# Side-chain swaps in a minibinder against MraZ

The target is the bacterial transcriptional regulator MraZ.

Target sequence: MLLGTYPAKLAVNHRTSIPAPLRRELGEEIIIAKWYEGCLVLVGKSEFDALLTRIRGEKGLITQPVRGSEHFIFTSAYEVEMDAQGRMVIPESLIAYGGFGEDVYFLGVGDRVEIWSKQAWDGKEKEIVKEAPEYIEQLTKNGK

Starting binder sequence: SREVRRAFRELAEQIAELAERMLRAGAGGGTVEILFKLAQIMQVKLETMPASELAPLLDLLRGGQ

A model of the two together, with the target as the first chain:
């Protein structure tokens, strides 16, 4: 399972190292794509179709952002090419989409890795913490 | 202050466990990913903040109202 928050640097040639704990869990064949929250996603090639299916709602339930998000993610996907040191070069179109500067975060969120610009993640983190009591309360109601 | 850290860690672990169970059960979408992100945010804060700052955050997360 993909876990952890890892700060990293993005070089001027758009090269960055995938954190070793995440790389070990992702495996040798890795897909990179746009994600609908304004970040990028990394996932093992063998898990990519399963990821898209989970977004779609496996029991035939489809939420409105899922159909557009599935197409958006799939059409932006690349196989990651890593160098001998485990560094990848992020394609230019994905750099532009993610709004990446020099500082990025790699986040393991269970079934995938997300790559965020530091500025975008700092804003998202504040939003998540602010809204967390509502999420926790809803889960208590629904889980019990 | 040890009680605050313990309670904060336990909440983060409970949230991560719930997210894992939901993922294994085939649940998807934004709820599962938000729970994983929240749990990881809490783990980073547990490692970087003193108990005096964790206590009000813990109260906020529990919905202190």
């Amino acid at each position: 399972m993909l876990l952890g928050t890892y700060p990293a640097k993005l070089a001027v040639n758009h090269r960055t190292s995938i954190p070793a704990p995440l790389r070990r869990e992702l495996g040798e064949e890795i897909i990179i794509a746009k994600w609908y929250e304004g970040c990028l996603v990394l996932v093992g090639k063998s898990e990519f179709d399963a990821l898209l299916t989970r977004i779609r709602g496996e029991k035939g339930l489809i939420t409105q952002p899922v159909r557009g998000s599935e197409h958006f993610i799939f059409t932006s996907a690349y196989e990651v090419e890593m160098d001998a040191q485990g560094r990848m070069v992020i394609p230019e179109s994905l750099i532009a989409y993610g709004g990446f500067g020099e500082d990025v975060y790699f986040l393991g969120v269970g079934d995938r890795v997300e790559i965020w610009s530091k500025q975008a993640w700092d804003g998202k983190e504040k939003e998540i913490v602010k809204e967390a009591p509502e999420y926790i309360e809803q889960l208590t109601k629904n889980g019990k | 202050s040890r009680e605050v850290r313990r309670a904060f860690r336990e909440l983060a672990e409970q949230i991560a466990e719930l997210a894992e169970r939901m993922l294994r059960a085939g649940a998807g979408g934004g709820t599962v990913e938000i729970l994983f992100k929240l749990a990881q945010i809490m783990q980073v804060k547990l490692e970087t903040m003193p108990a005096s700052e964790l206590a009000p955050l813990l109260d906020l997360l529990r919905g202190g109202q």

All structures and binding outcomes described here are computational predictions, and none has been measured.

## Round 1: F36I/Q40D

The double swap F36I/Q40D is expected to leave binding about the same, so the starting design remains the template, the best design so far. In binder helix 2, Phe36 lies against target Met1, Leu3, Val109 and Gly110, whereas the smaller Ile36 reaches only Val109. Binder Asp40 keeps the hydrogen bond from Gln40 to the target Gly4 backbone but loses those to Thr5 and the Gly108 backbone. The contacts do not explain why these losses are tolerated.

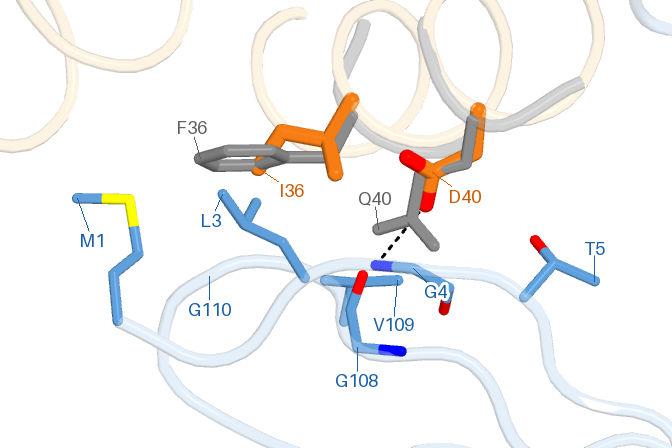
F36I/Q40D near target Met1, Leu3, Gly4 and Val109, with old side chains in gray, new ones in orange and target residues in blue. Dashes in these pictures mark polar contacts in a single prediction; the discussion ignores those that don't recur across predictions.

## Round 2: L61P

L61P is expected to hurt binding and is dropped. Leu61, in binder helix 3, rests against target Ile136, while the proline variant cannot be placed reliably on the target. Proline lacks a backbone amide hydrogen and may disturb the helix that presents this position.

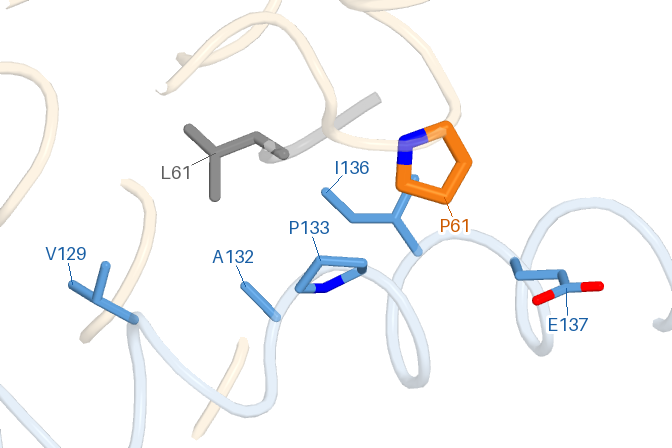
L61P, with the variant overlaid on the earlier design's pose, near target Ala132, Pro133 and Ile136.

## Round 3: I15F

Little change in binding is expected from I15F, and the template stands. Both side chains reach target Ile136 from binder helix 1. With the ring present, binder Leu18 loses contact with target Leu139, and binder Leu38 with target Ile136. The extra bulk appears to rearrange the local packing without improving it.

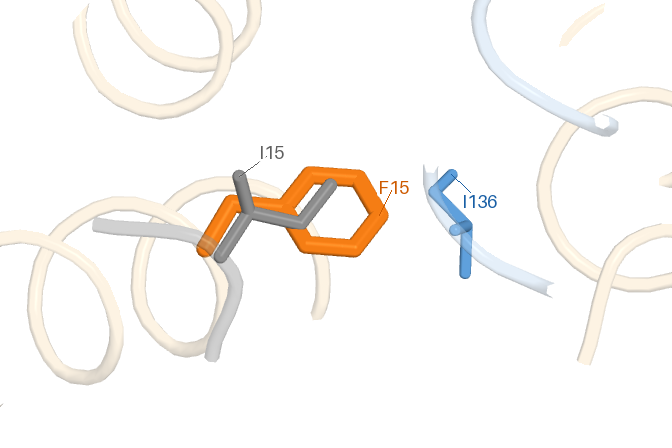
I15F beside target Ile136.

## Round 4: E20W/L35I

E20W/L35I is predicted to be neutral, and neither swap is kept. Binder Trp20 meets target Met1 as Glu20 does, and binder Ile35 preserves the contact with target Leu139. Elsewhere, binder Phe36 and Leu60 lose touch with target Gly110 and Pro133, respectively. The large indole finds no new partner, which may be why it brings no evident gain.

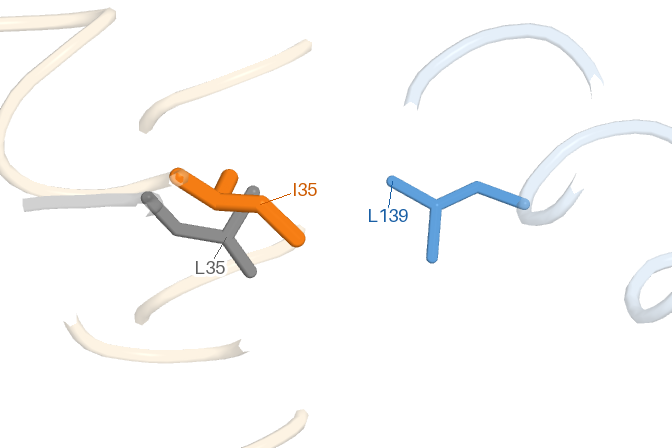
L35I beside target Leu139.

## Round 5: G28D/Q40N

G28D/Q40N is expected to help, and the variant becomes the template. In a binder loop, Gly28 has no consistent partner, and Asp28 only grazes target Glu58. Binder Asn40 retains the hydrogen bonds to the backbone of target Gly4 and Gly108 while giving up Leu3 and Thr5. A shorter amide may fit this stretch of backbone more comfortably, although the gain cannot be assigned to either swap alone.

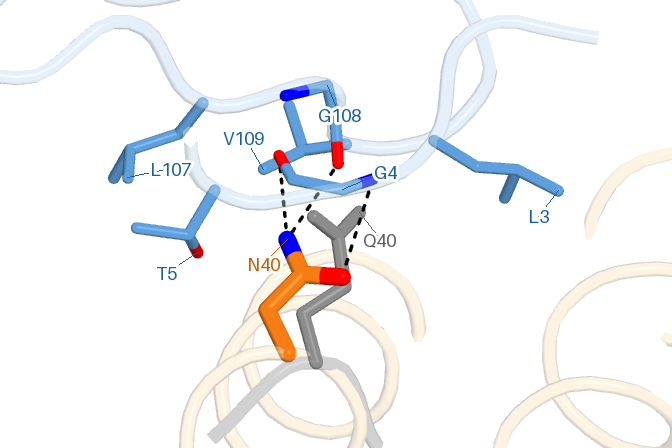
Q40N among target Leu3, Gly4, Thr5 and Gly108.

## Round 6: R21Y/D28R

Together, the swaps R21Y/D28R are expected to hurt, leaving the template unchanged. Binder position 21 makes no lasting target contact with either side chain. Binder Arg28 trades the marginal contact with target Glu58 for one with Arg54, and binder Leu23 loses target Asp111. Repulsion between the arginines is a plausible cause, though an effect of Tyr21 within the binder cannot be excluded.

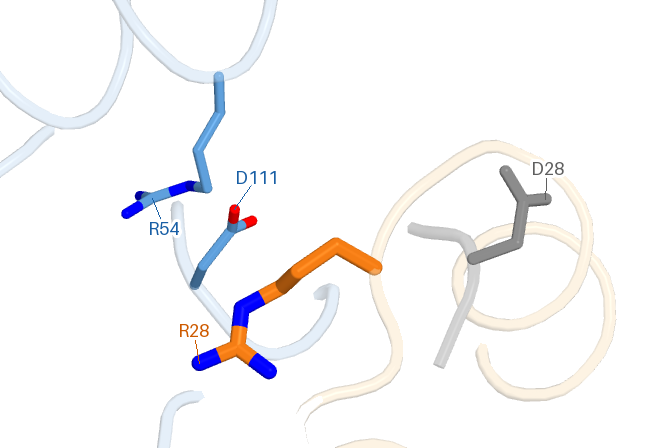
D28R, with the old binder overlaid on the new pose, near target Arg54 and Asp111.

## Round 7: K37Y/L61I

The pair K37Y/L61I is expected to help and is carried forward. Binder Lys37 forms a salt bridge with target Glu114 and lies along Val109, Trp121 and Ile128. Tyr37 keeps those neighbors, adds target Leu107 and Lys124, and hydrogen-bonds to Glu114. A ring with a polar tip seems well suited to this largely nonpolar pocket with an acidic member.

The other swap may also contribute, as binder position 61 shifts from target Ile136 to Ala132. Nearby, binder Ile34 gains target Ile128, and binder Leu38 loses target Ile136.

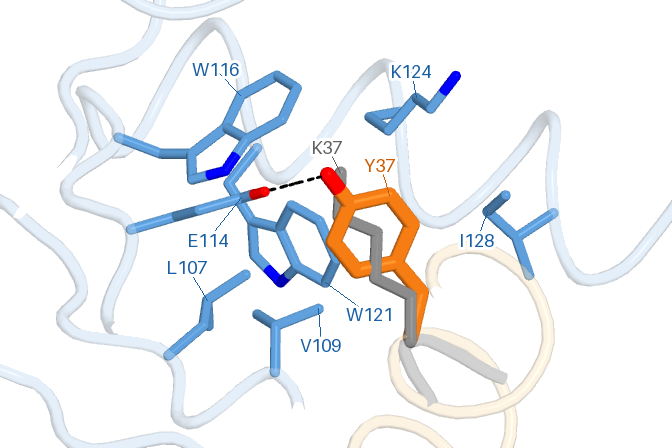
K37Y among target Leu107, Val109, Glu114, Trp121, Lys124 and Ile128.

## Round 8: I34N

On its own, I34N is expected to help, and it joins the template. Binder Asn34 touches the same target residues as the isoleucine, Ile128 and Tyr135, while binder Phe36 picks up contact with target Met1. The benefit may come from a small adjustment in how helix 2 sits, since the local contacts do not account for it.

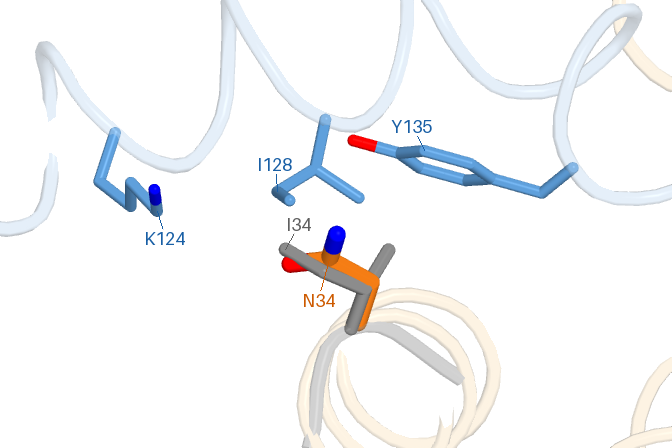
I34N near target Lys124, Ile128 and Tyr135.

## Round 9: N34M

N34M is expected to hurt, so the binder keeps Asn34. Methionine also lies against target Ile128 and Tyr135, but binder Met22 loses its contact with target Leu139. Taken with round 8, this suggests that greater hydrophobicity alone is no advantage here, and that this position influences packing elsewhere.

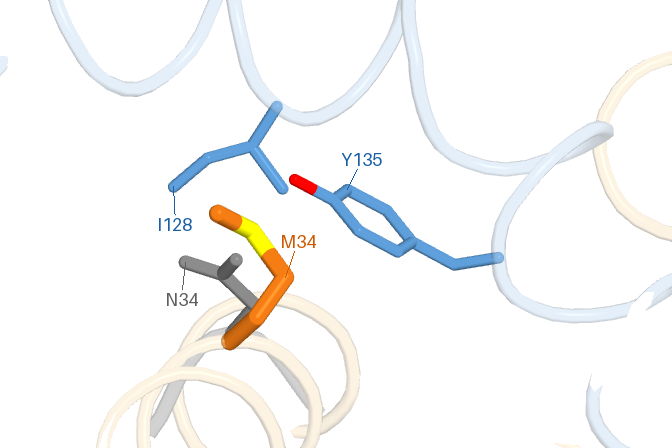
N34M beside target Ile128 and Tyr135.

## Round 10: L60H

The swap L60H is expected to help and is adopted. Leu60, in binder helix 3, only brushes target Val129 and Pro133. His60 settles against both and forms a hydrogen bond to the Val129 backbone. The imidazole probably suits this site because it combines a flat packing surface with a donor for a backbone carbonyl.

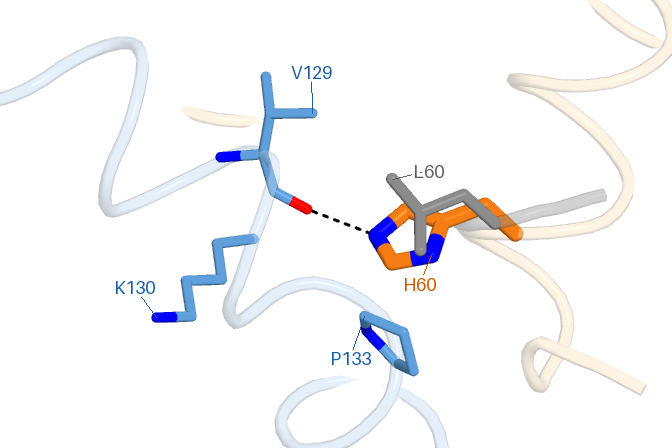
L60H near target Val129, Lys130 and Pro133.

## Round 11: L23Y

L23Y is expected to hurt and is set aside. Leu23, in binder helix 1, covers the target loop at Gly110 and Asp111. Tyr23 keeps Asp111 and gains a hydrogen bond to target Arg54, but no longer meets Gly110. The new bond apparently fails to offset a poorer fit of the rigid ring against the loop.

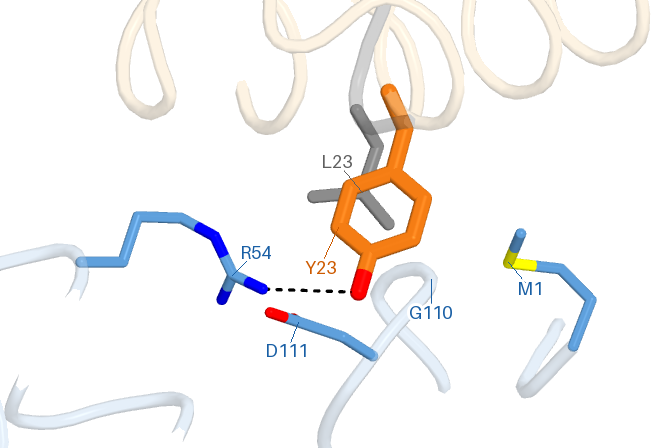
L23Y near target Arg54, Gly110 and Asp111.

## Round 12: F36I/N40D

Against the current template, F36I/N40D is expected to hurt, and it is not retained. Binder Ile36 holds target Val109 but loses Met1, Leu3 and Gly110. Binder Asp40 still bonds to the target Gly4 backbone but not to Gly108, perhaps because a carboxylate lacks the amide's donor.

The same substituted residues are neutral in round 1. The difference may reflect the loss of Asn40 rather than Gln40, or the other changes now in the binder.

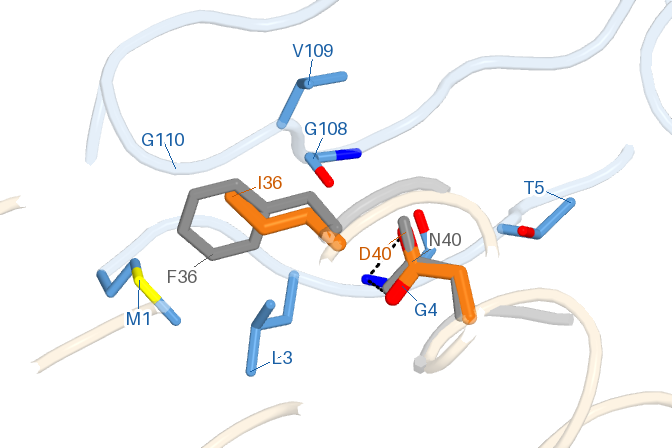
F36I/N40D near target Met1, Leu3, Gly4, Gly108 and Val109.

## Round 13: L38N

L38N is expected to hurt severely, and the template keeps its leucine. Binder Leu38 sits against Ile128 and Ala132 on the target's helical surface, whereas the variant yields no dependable binding geometry. A likely reason is the cost of burying a polar amide against side chains that cannot hydrogen-bond to it.

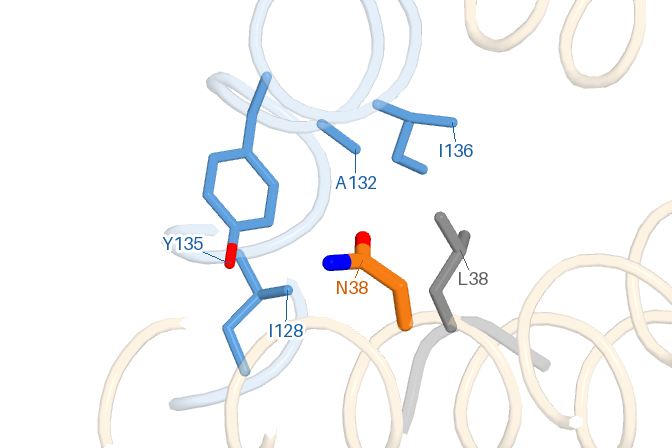
L38N with target Ile128, Ala132, Tyr135 and Ile136.

## Round 14: G30D/N34W

Predicted binding is essentially unchanged by G30D/N34W, so the template stays. Binder Asp30 skims target Tyr135, where Gly30 has no stable contact. In this template binder Asn34 touches only target Tyr135, while Trp34 also spreads over Ile128, Glu131, Ala132 and Ile136 and hydrogen-bonds to Glu131. Binder Ile15 loses target Ile136, however, so the indole may partly displace existing packing. An offsetting effect of Asp30 is also possible.

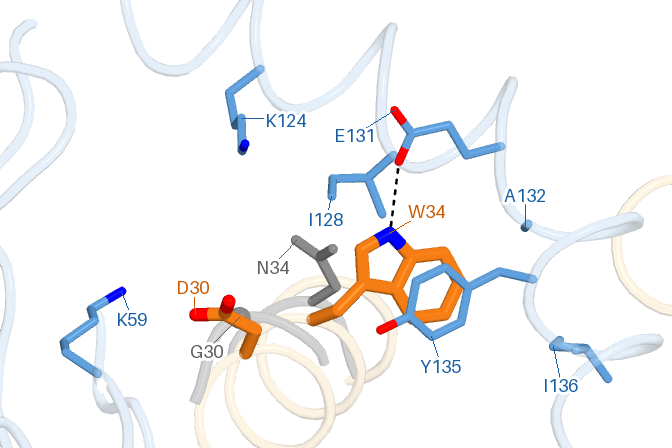
G30D/N34W near target Ile128, Glu131, Ala132, Tyr135 and Ile136.

## Round 15: M22V/Y37K

The combination M22V/Y37K is expected to hurt greatly and is rejected. Binder Val22 scarcely reaches target Leu139, against which the longer Met22 rests. Binder Lys37 forms salt bridges with target Glu37 and Glu114, but loses the tyrosine's contact with Lys124 and approaches the positive Arg112.

New contacts from binder Thr31, Glu33 and His60 to target Leu139, Arg112 and the Lys130 backbone, respectively, do not compensate. Reduced packing at either swapped position could underlie the decline.

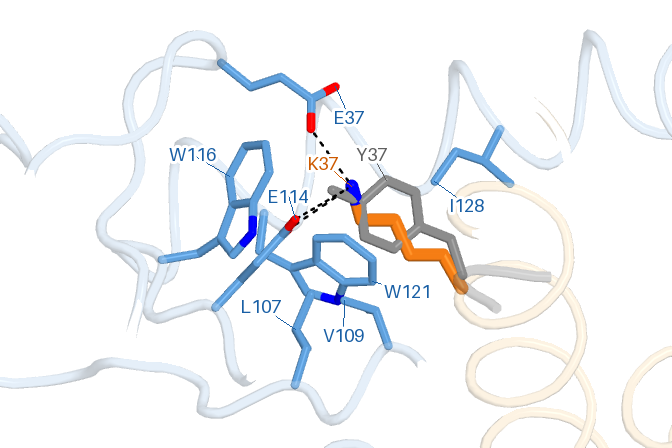
Y37K among target Glu37, Leu107, Val109, Glu114, Trp121 and Ile128.

## Round 16: H60M/G63S

H60M/G63S is expected to hurt, and neither swap goes forward. Binder Met60 still lies against target Val129 and Pro133 but cannot make the histidine's backbone hydrogen bond. Binder position 63 stays at the fringe of target Pro133 as either glycine or serine. The missing bond is the likelier cause, in agreement with round 10, though this pair does not isolate it.

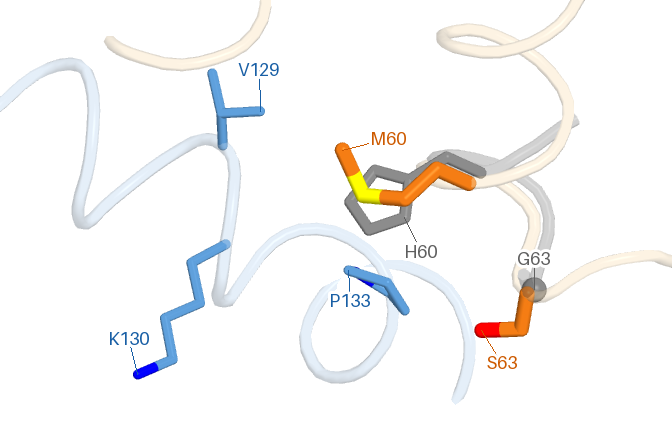
H60M/G63S near target Val129, Lys130 and Pro133.

## Round 17: L23E/Y37R

Introducing L23E/Y37R is expected to hurt, so the template is retained. Binder Glu23 hydrogen-bonds to the backbone of target Asp111, but brings negative charge close to that acid and loses Gly110. Binder Arg37 pairs with target Glu37 and Glu114, yet gives up Leu107 and Val109 and sits near the positive Lys124. Either swap could be responsible, since each exchanges packing for polar contacts beside a like charge.

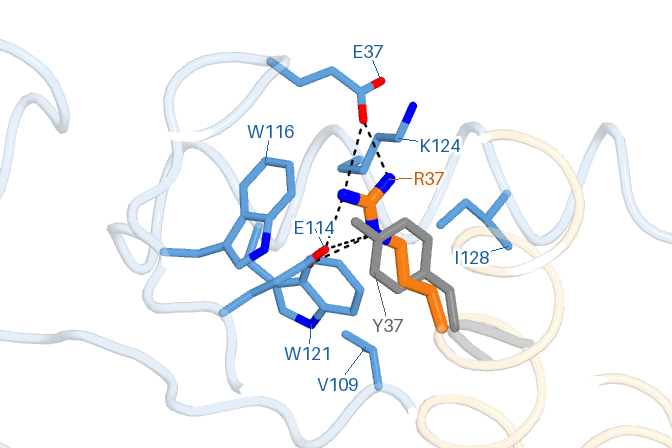
Y37R among target Glu37, Glu114, Trp121, Lys124 and Ile128.

## Round 18: L23R

L23R is expected neither to help nor to hurt appreciably, and the binder keeps Leu23. Arg23 loses target Gly110 but stays against Asp111 and forms a salt bridge with it, while binder Ala16 gains contact with target Leu3. The arginine also lies near target Arg54, so attraction and repulsion may roughly cancel.

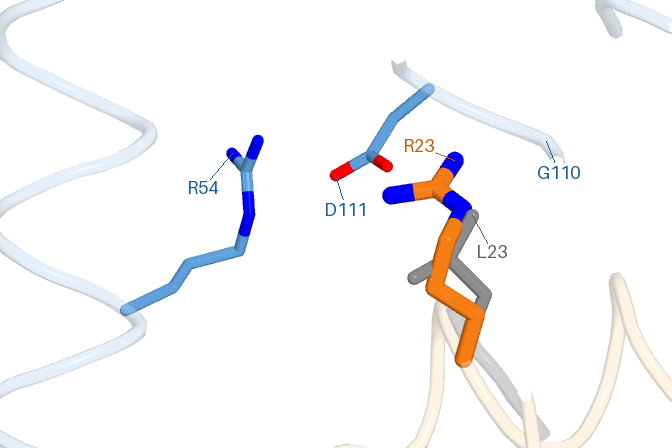
L23R near target Arg54, Gly110 and Asp111.

## Round 19: L35I/G63F

The swaps L35I/G63F are expected to hurt and are discarded. Binder Ile35 meets target Tyr135 and Leu139 just as Leu35 does. Binder Phe63 finds no consistent partner, whereas Gly63 lightly touches target Pro133. These contacts leave the outcome largely unexplained, although a branched isoleucine in a helix or an exposed ring on a loop could each carry a cost.

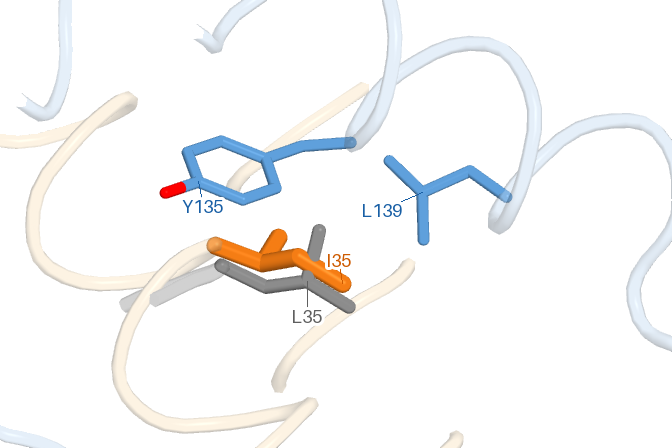
L35I beside target Tyr135 and Leu139.

## The best design

The best design overall is the template established in round 10, which carries G28D/I34N/K37Y/Q40N/L60H/L61I. It is predicted to bind far better than the starting design, and its interface is modelled with confidence.

Final binder sequence: SREVRRAFRELAEQIAELAERMLRAGADGGTVENLFYLANIMQVKLETMPASELAPLLDHIRGGQ

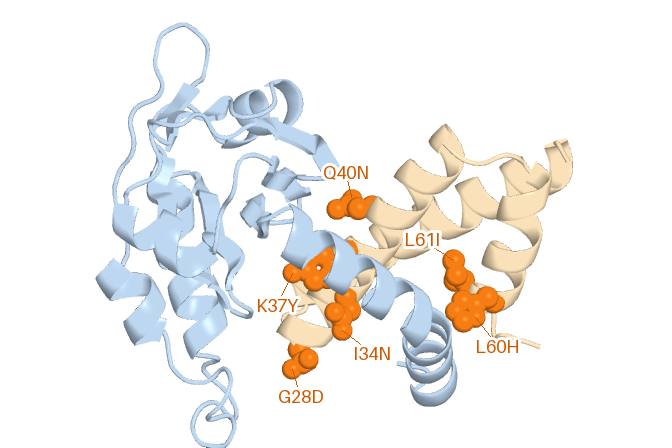
The whole final complex, with the target in pale blue, the binder in pale orange and the side chains that differ from the start as orange spheres.

## What MraZ wants from a binder

The predictions favor an interface centered on binder helix 2. They prefer tyrosine at position 37, filling the pocket around target Val109, Trp121 and Ile128 while bonding to Glu114, and nonpolar leucine at 38 against target Ile128 and Ala132. Binder Phe36 covers target Met1, Leu3 and Val109, and the short amide of binder Asn40 bonds to the target backbone at Gly4 and Gly108. Support for positions 36, 37 and 40 comes only from paired swaps. At binder position 34, asparagine is preferred to isoleucine or methionine.

On the flanks, the predictions favor binder His60, which both packs and bonds at target Val129. The best design also keeps nonpolar binder residues at 15, 18, 22 and 35 along the target helix bearing Ile136 and Leu139, with Leu23 on the target's Gly110 loop and Ile61 on its Ala132. Binder Ile41 adds packing, and binder Glu33 and Lys45 form salt bridges to target Arg112 and Glu125, but these positions are untested.

The predictions disfavor binder Asn38 strongly, as well as Pro61 and Tyr23. With less certainty, they argue against lysine or arginine at binder position 37, a shortened side chain at 22, and positive charge at 28 beside target Arg54. Added bulk or extra salt bridges alone do not reliably improve predicted binding.